Biochemist: The target is a Flavobacteriaceae nicotinate-nucleotide adenylyltransferase: MRTLVSILAVCLTFASYAQKDNNQATSIALEDVLITSNANYLQAVQDESTPATVKKLQREVATYSLRENSEFDQSVKTPFEMVFKNAHGQIDAFYDVSGKVISSYEKFRNILLPEPIRDQVFHDNLDWEMISNQYSSSYTLDNKIRRTYKIKLQNGKHKKDVIIKLPN

The starting design is a 73-residue minibinder: MNYLYLSADEYEAIKKLFVSAIMAVQAAMEEVDDDDDEEDDRELRALWREIARAYIRFREAHERQQRRRRRRQ

Structure prediction before any mutation:
Amino acid sequence: MRTLVSILAVCLTFASYAQKDNNQATSIALEDVLITSNANYLQAVQDESTPATVKKLQREVATYSLRENSEFDQSVKTPFEMVFKNAHGQIDAFYDVSGKVISSYEKFRNILLPEPIRDQVFHDNLDWEMISNQYSSSYTLDNKIRRTYKIKLQNGKHKKDVIIKLPN
Amino acid sequence: MNYLYLSADEYEAIKKLFVSAIMAVQAAMEEVDDDDDEEDDRELRALWREIARAYIRFREAHERQQRRRRRRQ
């Protein structure tokens, strides 16, 4: 129990630290390598129906750098689990030792809907107003992806949920 | 762990079970409304993390076993 708590705390610290450190020259070189390594992840989780703020965080997941050379530098740890957060939600990601994303789960609330999703929802619900929205996705290696919008609408005292499961 | 040897077919079958379990838990996580039940969401996320971690270690143990087999042959 204490070991699991310690591992989670270290993972959260690394996630915050990685977001801060990897926007300079070193990240350009490592981004090229990691983007190639995680191109399948990005292709599976991103299209025009993915929220922009989620895409930004997904790029951080894909480019997360294993900043170690295990043959010569033992001071850097590579956690198996990383959590990436923004104001609207988070992505939990699991990596193998090579830095490949093996599984991820995302849940975000009250994001700016991409235009295709906003048009779909309101074209079919002209007199309704959105109260809230949720975006979630599930990814596992071999391109098993699920992406879902849950949108709560209101018209006067009537409420309904619109569920949009994106094609894969 | 080090004394469990799997055939290629057995490895693939167990791998598929891990993937199916992960997807089932994630589907349940999707169905939980965060506004109504943060406790259930937390419990499902913990379950997903345990299964995903076990899956990764299972894959890594298999890769180590395959490297040992290649060196002995």
């Amino acid at each position: 129990m204490r070991t699991l708590v310690s591992i989670l705390a270290v993972c959260l610290t690394f996630a915050s630290y990685a977001q801060k450190d990897n926007n300079q020259a070193t990240s350009i070189a490592l981004e090229d390598v990691l983007i190639t390594s995680n191109a399948n992840y990005l292709q599976a989780v991103q299209d025009e129906s993915t929220p922009a703020t989620v895409k930004k965080l997904q790029r951080e997941v894909a480019t997360y750098s294993l900043r170690e050379n295990s043959e010569f530098d033992q001071s850097v740890k590579t956690p198996f689990e990383m959590v990436f957060k923004n104001a609207h939600g988070q992505i939990d990601a699991f990596y193998d030792v090579s830095g490949k994303v093996i599984s991820s789960y995302e849940k975000f609330r009250n994001i700016l809907l991409p235009e295709p999703i906003r048009d779909q929802v309101f074209h079919d619900n002209l007199d309704w107003e959105m109260i809230s929205n949720q975006y979630s996705s599930s990814y596992t290696l071999d391109n098993k992806i699920r992406r879902t919008y849950k949108i709560k609408l209101q018209n006067g005292k009537h409420k309904k949920d619109v569920i949009i499961k994106l094609p894969n | 762990m080090n004394y469990l040897y799997l055939s290629a077919d057995e490895y693939e079958a167990i791998k598929k079970l891990f993937v199916s379990a992960i997807m089932a838990v994630q589907a349940a996580m999707e169905e939980v409304d965060d506004d109504d039940d943060e406790e259930d969401d937390r419990e499902l996320r913990a379950l997903w993390r345990e299964i995903a971690r076990a899956y990764i270690r299972f894959r890594e143990a298999h890769e180590r076993q395959q490297r040992r087999r290649r060196r002995r042959q």

How does it sit?

Structural biologist: Two helices lie against the target's strands. The binder's first helix puts Met29 on target Tyr105 and pairs Glu30 with target Arg146. Its second rests Trp48, Ala52 and Ile56 on target Phe94, with arginines reaching target Glu81 and Asp92. None of these binders has been made or tested; structures and outcomes alike are computed.

Biochemist: Take glutamine in place of the binder's Glu10, tyrosine in place of Arg59 and isoleucine in place of Glu60. Tighter or looser?

Structural biologist: Far looser, by prediction. The original residues hardly reach the target, and the mutant has no reliable pose, so contacts don't explain it. The starting design remains our reference.

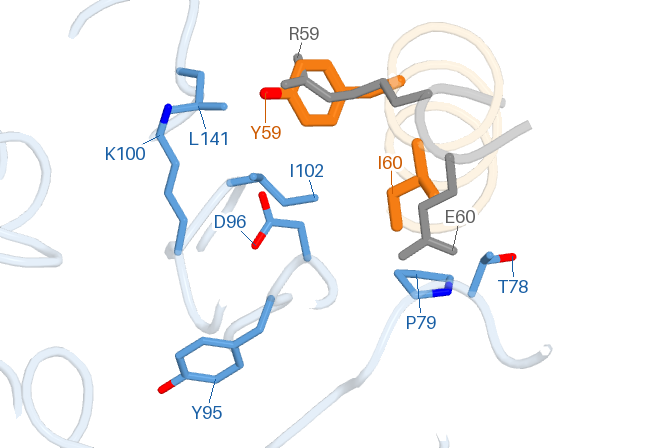
The swaps at binder positions 59 and 60 near target Asp96, Lys100 and Ile102, with old side chains gray, new ones orange and target residues blue. These views use one predicted model apiece and draw its polar contacts as dashes; a bond that most other predictions lack is treated as absent in the text.

Biochemist: Is binding preserved with leucine in place of Arg53?

Structural biologist: Preserved and greatly improved, in the prediction. Arginine formed a salt bridge with target Glu81; leucine settles against target Phe80 and Phe94 as the pose shifts. Covering those rings is probably worth more than the charge pair. This becomes the reference.

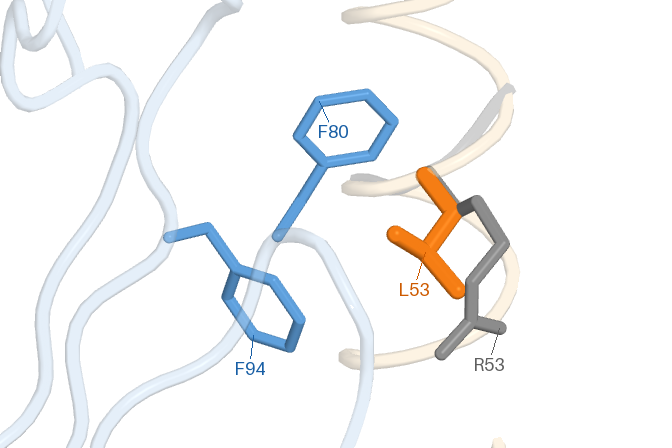
Leucine in place of Arg53, with target Phe80 and Phe94.

Biochemist: Is it less sticky with asparagine in place of Ala28, phenylalanine in place of Glu30 and phenylalanine in place of Leu44?

Structural biologist: Yes, it's predicted to be much less sticky. Phe30 still lies on target Tyr105 but lacks glutamate's hydrogen bonds to target Ser138 and Thr148. The ring may fit that polar patch badly, although the other swaps, which make no steady target contact, could contribute.

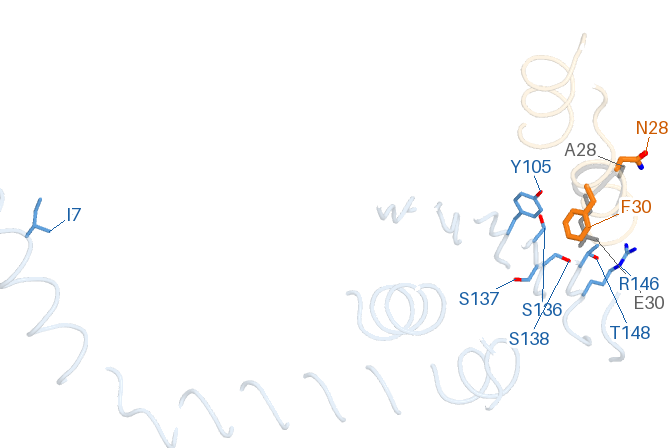
The swaps at binder positions 28 and 30, with target Tyr105, Ser138 and Thr148.

Biochemist: Do phenylalanine in place of Trp48 and tyrosine in place of Arg59 make a better or worse binder?

Structural biologist: A better one, as modelled, and our new reference. The pose shifts, and Phe48 loses tryptophan's hydrogen bond to target Ser103 while still covering target Phe94 and Tyr105. Arg59 paired with target Asp142 but sat near the like-charged Lys100. Tyrosine hydrogen-bonds to that lysine and lies against target Ile102 and Leu141. Relieving repulsion may help, but neither swap can claim the gain alone.

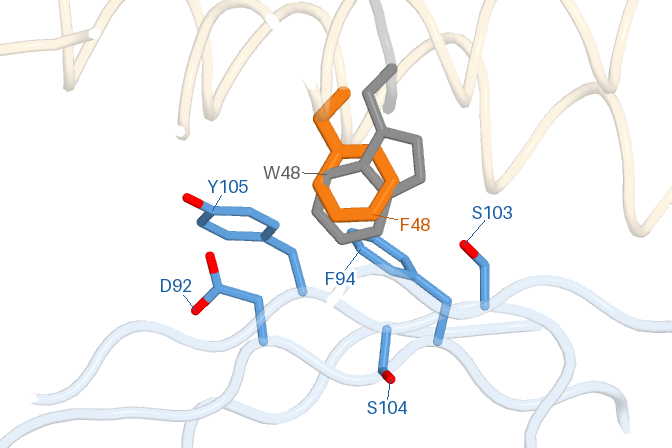
Phenylalanine in place of Trp48, with target Phe94, Ser103 and Tyr105.

Biochemist: Leucine in place of Ile22, methionine in place of Arg45 and proline in place of Leu53: tighter or looser?

Structural biologist: The prediction is much looser. Position 22 only grazes the target either way. Met45 gives up the salt bridge to target Asp92, and Pro53 no longer reaches target Phe80. Proline may also distort the helix, since it lacks a backbone amide hydrogen.

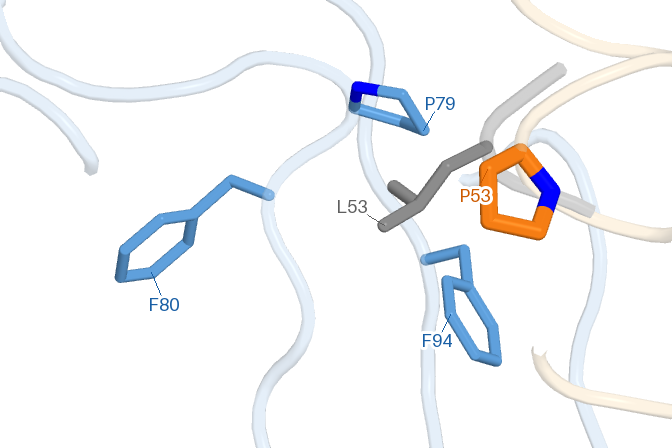
Proline in place of Leu53, with target Pro79, Phe80 and Phe94.

Biochemist: Does binding survive glycine in place of Gln26, tyrosine in place of Asp41 and asparagine in place of Ala54?

Structural biologist: It's predicted to improve, so all three carry into the reference. Gly26 surrenders glutamine's hydrogen bonds to target Ser103 and the nearby backbone, yet binder Ile22 and Met23 now rest on target Thr140. Perhaps glycine lets the helix nestle closer. Tyr41 also leans on target Lys107, where aspartate had no steady partner, so the credit is uncertain. Position 54 stays out of contact.

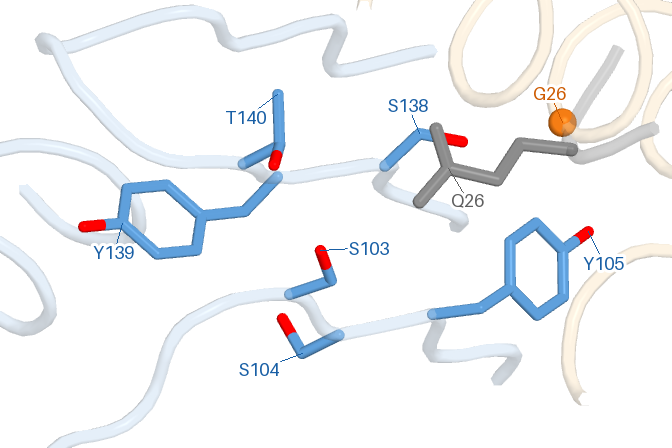
Glycine in place of Gln26, with target Ser103, Tyr105, Ser138 and Thr140.

Biochemist: Does stickiness drop with glutamate in place of Gly26 and glutamine in place of Glu30?

Structural biologist: Yes, the predicted drop is large. Glu26 takes over the salt bridge to target Arg146, while Gln30 hydrogen-bonds to target Ser136 and Thr148. But binder Met23 leaves target Ser138 and Thr140, suggesting that a side chain at 26 disturbs the neighboring packing.

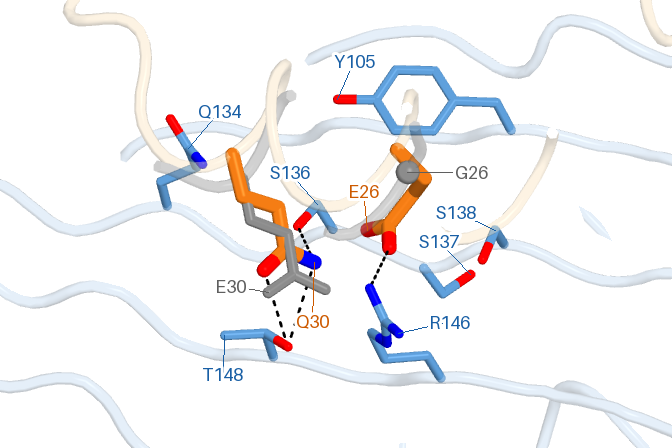
The swaps at binder positions 26 and 30, with target Ser136, Arg146 and Thr148.

Biochemist: Better or worse with arginine in place of Glu31, isoleucine in place of Phe48 and asparagine in place of Arg49?

Structural biologist: Far worse in the calculation, with no dependable pose. Glu31 only brushed the target, but Phe48 and Arg49 both covered target Phe94, and Arg49 paired with target Glu81. Replacing both may undermine that patch.

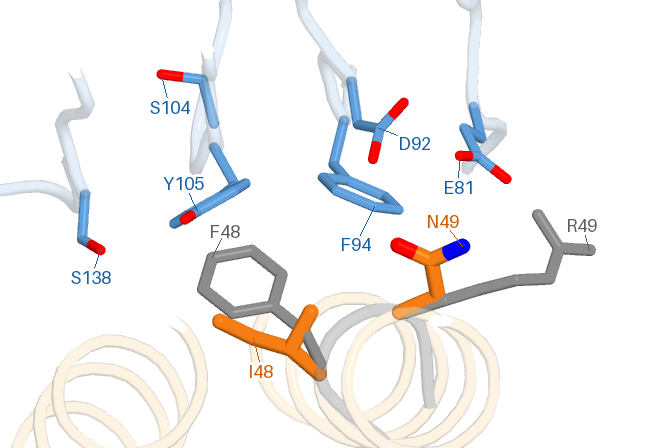
The swaps at binder positions 48 and 49, with target Glu81, Phe94 and Tyr105.

Biochemist: Tighter or looser with glutamine in place of Ile22, phenylalanine in place of Gly26 and tryptophan in place of Asp34?

Structural biologist: Looser, as computed. Gln22 adds hydrogen bonds to target Ser103 and Ser138, and Phe26 spreads from target Tyr105 to Arg146. However, Trp34 trades a salt bridge with target Arg109 for packing, and binder Val19 and Met23 leave target Thr140. Again, filling position 26 may cost its neighbors their fit.

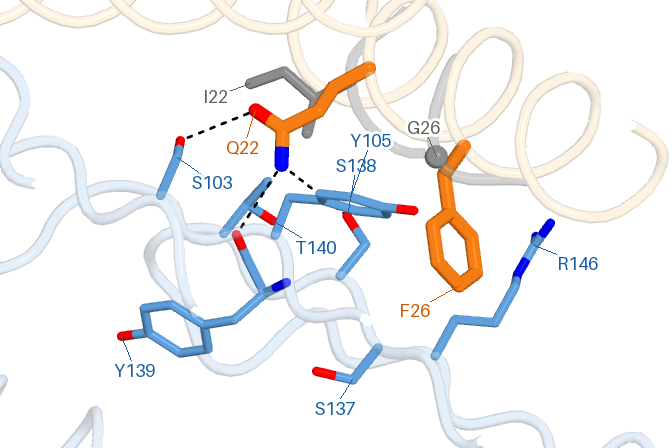
The swaps at binder positions 22 and 26, with target Tyr105, Ser138 and Thr140.

Biochemist: Is binding preserved with leucine in place of Met23, valine in place of Tyr41 and isoleucine in place of Glu60?

Structural biologist: No, predicted binding falls sharply, and the pose moves. Leu23 touches target Lys144 and Arg146 but abandons methionine's stretch from Ser138 to Thr140. Val41 misses target Lys107, and Ile60 loses glutamate's hydrogen bond to the backbone of target Val97. These losses plausibly add up.

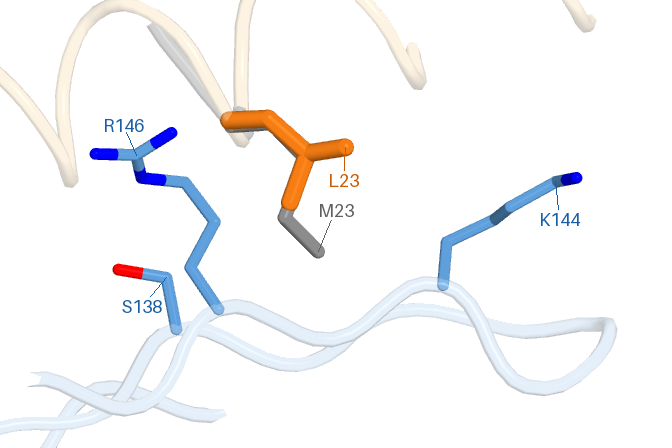
Leucine in place of Met23, with target Ser138, Lys144 and Arg146.

Biochemist: Is it less sticky with phenylalanine in place of Met29, glutamate in place of Arg49 and methionine in place of Glu60?

Structural biologist: Yes, that's the prediction. Phe29 keeps methionine's contacts, while Met60 sheds both a like-charge encounter with target Asp96 and the bond to Val97. My suspect is Glu49, which turns attraction to target Glu81 into repulsion.

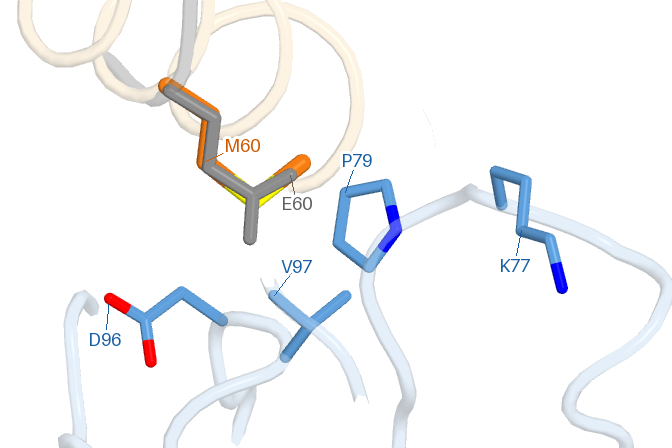
Methionine in place of Glu60, with target Asp96 and Val97.

Biochemist: Does threonine in place of Phe48 make a better or worse binder?

Structural biologist: A worse one, as modelled. Threonine still touches target Phe94 and hydrogen-bonds to target Tyr105, but loses target Ser104, and the pose shifts. This lone swap suggests that a small polar group can't replace a ring on this aromatic surface.

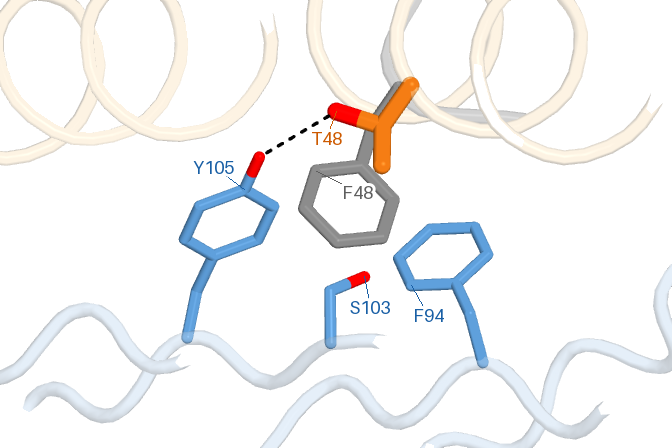
Threonine in place of Phe48, with target Phe94, Ser103 and Tyr105.

Biochemist: Glutamate in place of Ala27 and serine in place of Arg57: tighter or looser?

Structural biologist: Neither; predicted affinity about matches the reference, which stands. Glu27 adds a salt bridge to target Arg146, where alanine simply rested, and position 57 still only skims target Pro79. The new pairing may barely repay the cost of shedding water.

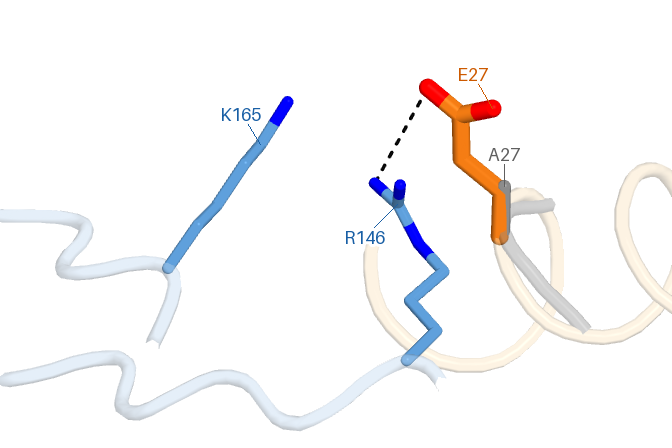
Glutamate in place of Ala27, with target Arg146 and Lys165.

Biochemist: Is binding preserved with glycine in place of Glu30?

Structural biologist: Essentially, by prediction, so the reference stays. The links to target Arg146 and Thr148 vanish, but the binder's backbone now hydrogen-bonds to target Tyr105, and binder Glu31 pairs with target Lys165. These may compensate. Losing glutamate therefore seems insufficient to explain the earlier setbacks involving position 30.

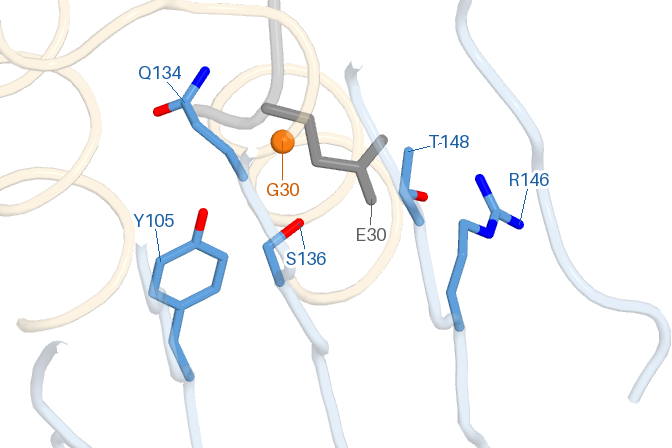
Glycine in place of Glu30, with target Tyr105, Arg146 and Thr148.

Biochemist: Does stickiness fall with glutamate in place of Arg45, tyrosine in place of Leu53 and proline in place of Arg57?

Structural biologist: No, it's predicted to be about equally sticky, leaving the reference unchanged. Glu45 faces the like-charged target Asp92 it once paired with as arginine, but gains a hydrogen bond to target Tyr105. Tyr53 loses target Phe80 while still covering Pro79 and Phe94, perhaps enough to hold that patch. Pro57 makes no steady contact.

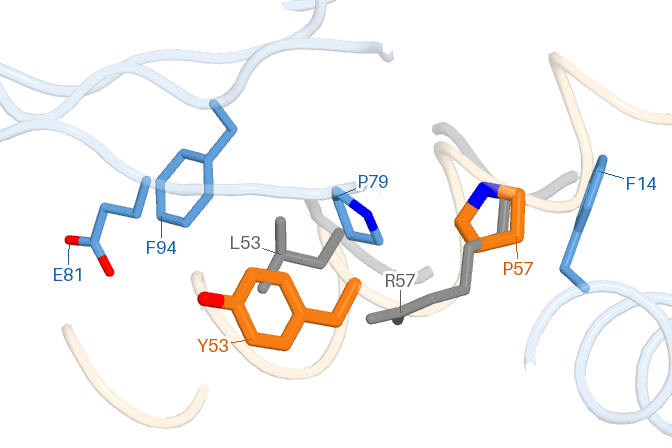
The swaps at binder positions 53 and 57, with target Pro79, Glu81 and Phe94.

Biochemist: Which design comes out best?

Structural biologist: The one carrying Gly26, Tyr41, Phe48, Leu53, Asn54 and Tyr59, predicted to bind far better than the start: MNYLYLSADEYEAIKKLFVSAIMAVGAAMEEVDDDDDEEDYRELRALFREIALNYIRFYEAHERQQRRRRRRQ

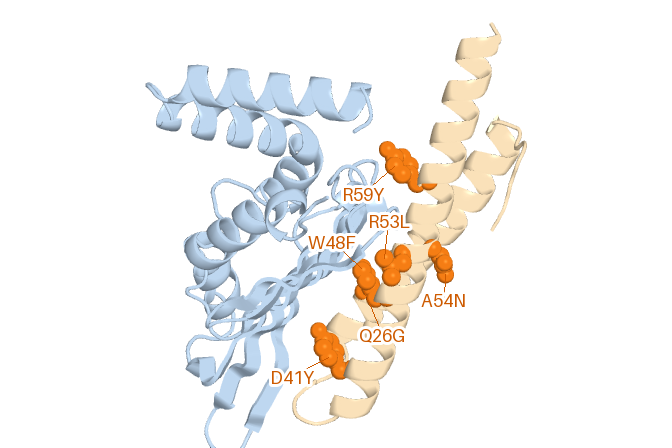
The final complex, with the target pale blue, the binder pale orange and side chains that differ from the start as orange spheres.

Biochemist: So what does this target want?

Structural biologist: The predictions favor nonpolar cover around target Phe94 and Tyr105, from a ring at binder position 48 and leucine, or possibly tyrosine, at 53. Less certainly, since these swaps come in groups, they favor Gly26 with Met23 lying along target Ser138 to Thr140, Tyr41 on target Lys107, Arg49 opposite target Glu81, and Tyr59 by target Lys100 and Ile102. Glu30 appears dispensable, and an extra salt bridge needn't help. They argue against threonine at 48 and, more tentatively, bulk at 26, an acid at 49 and proline at 53.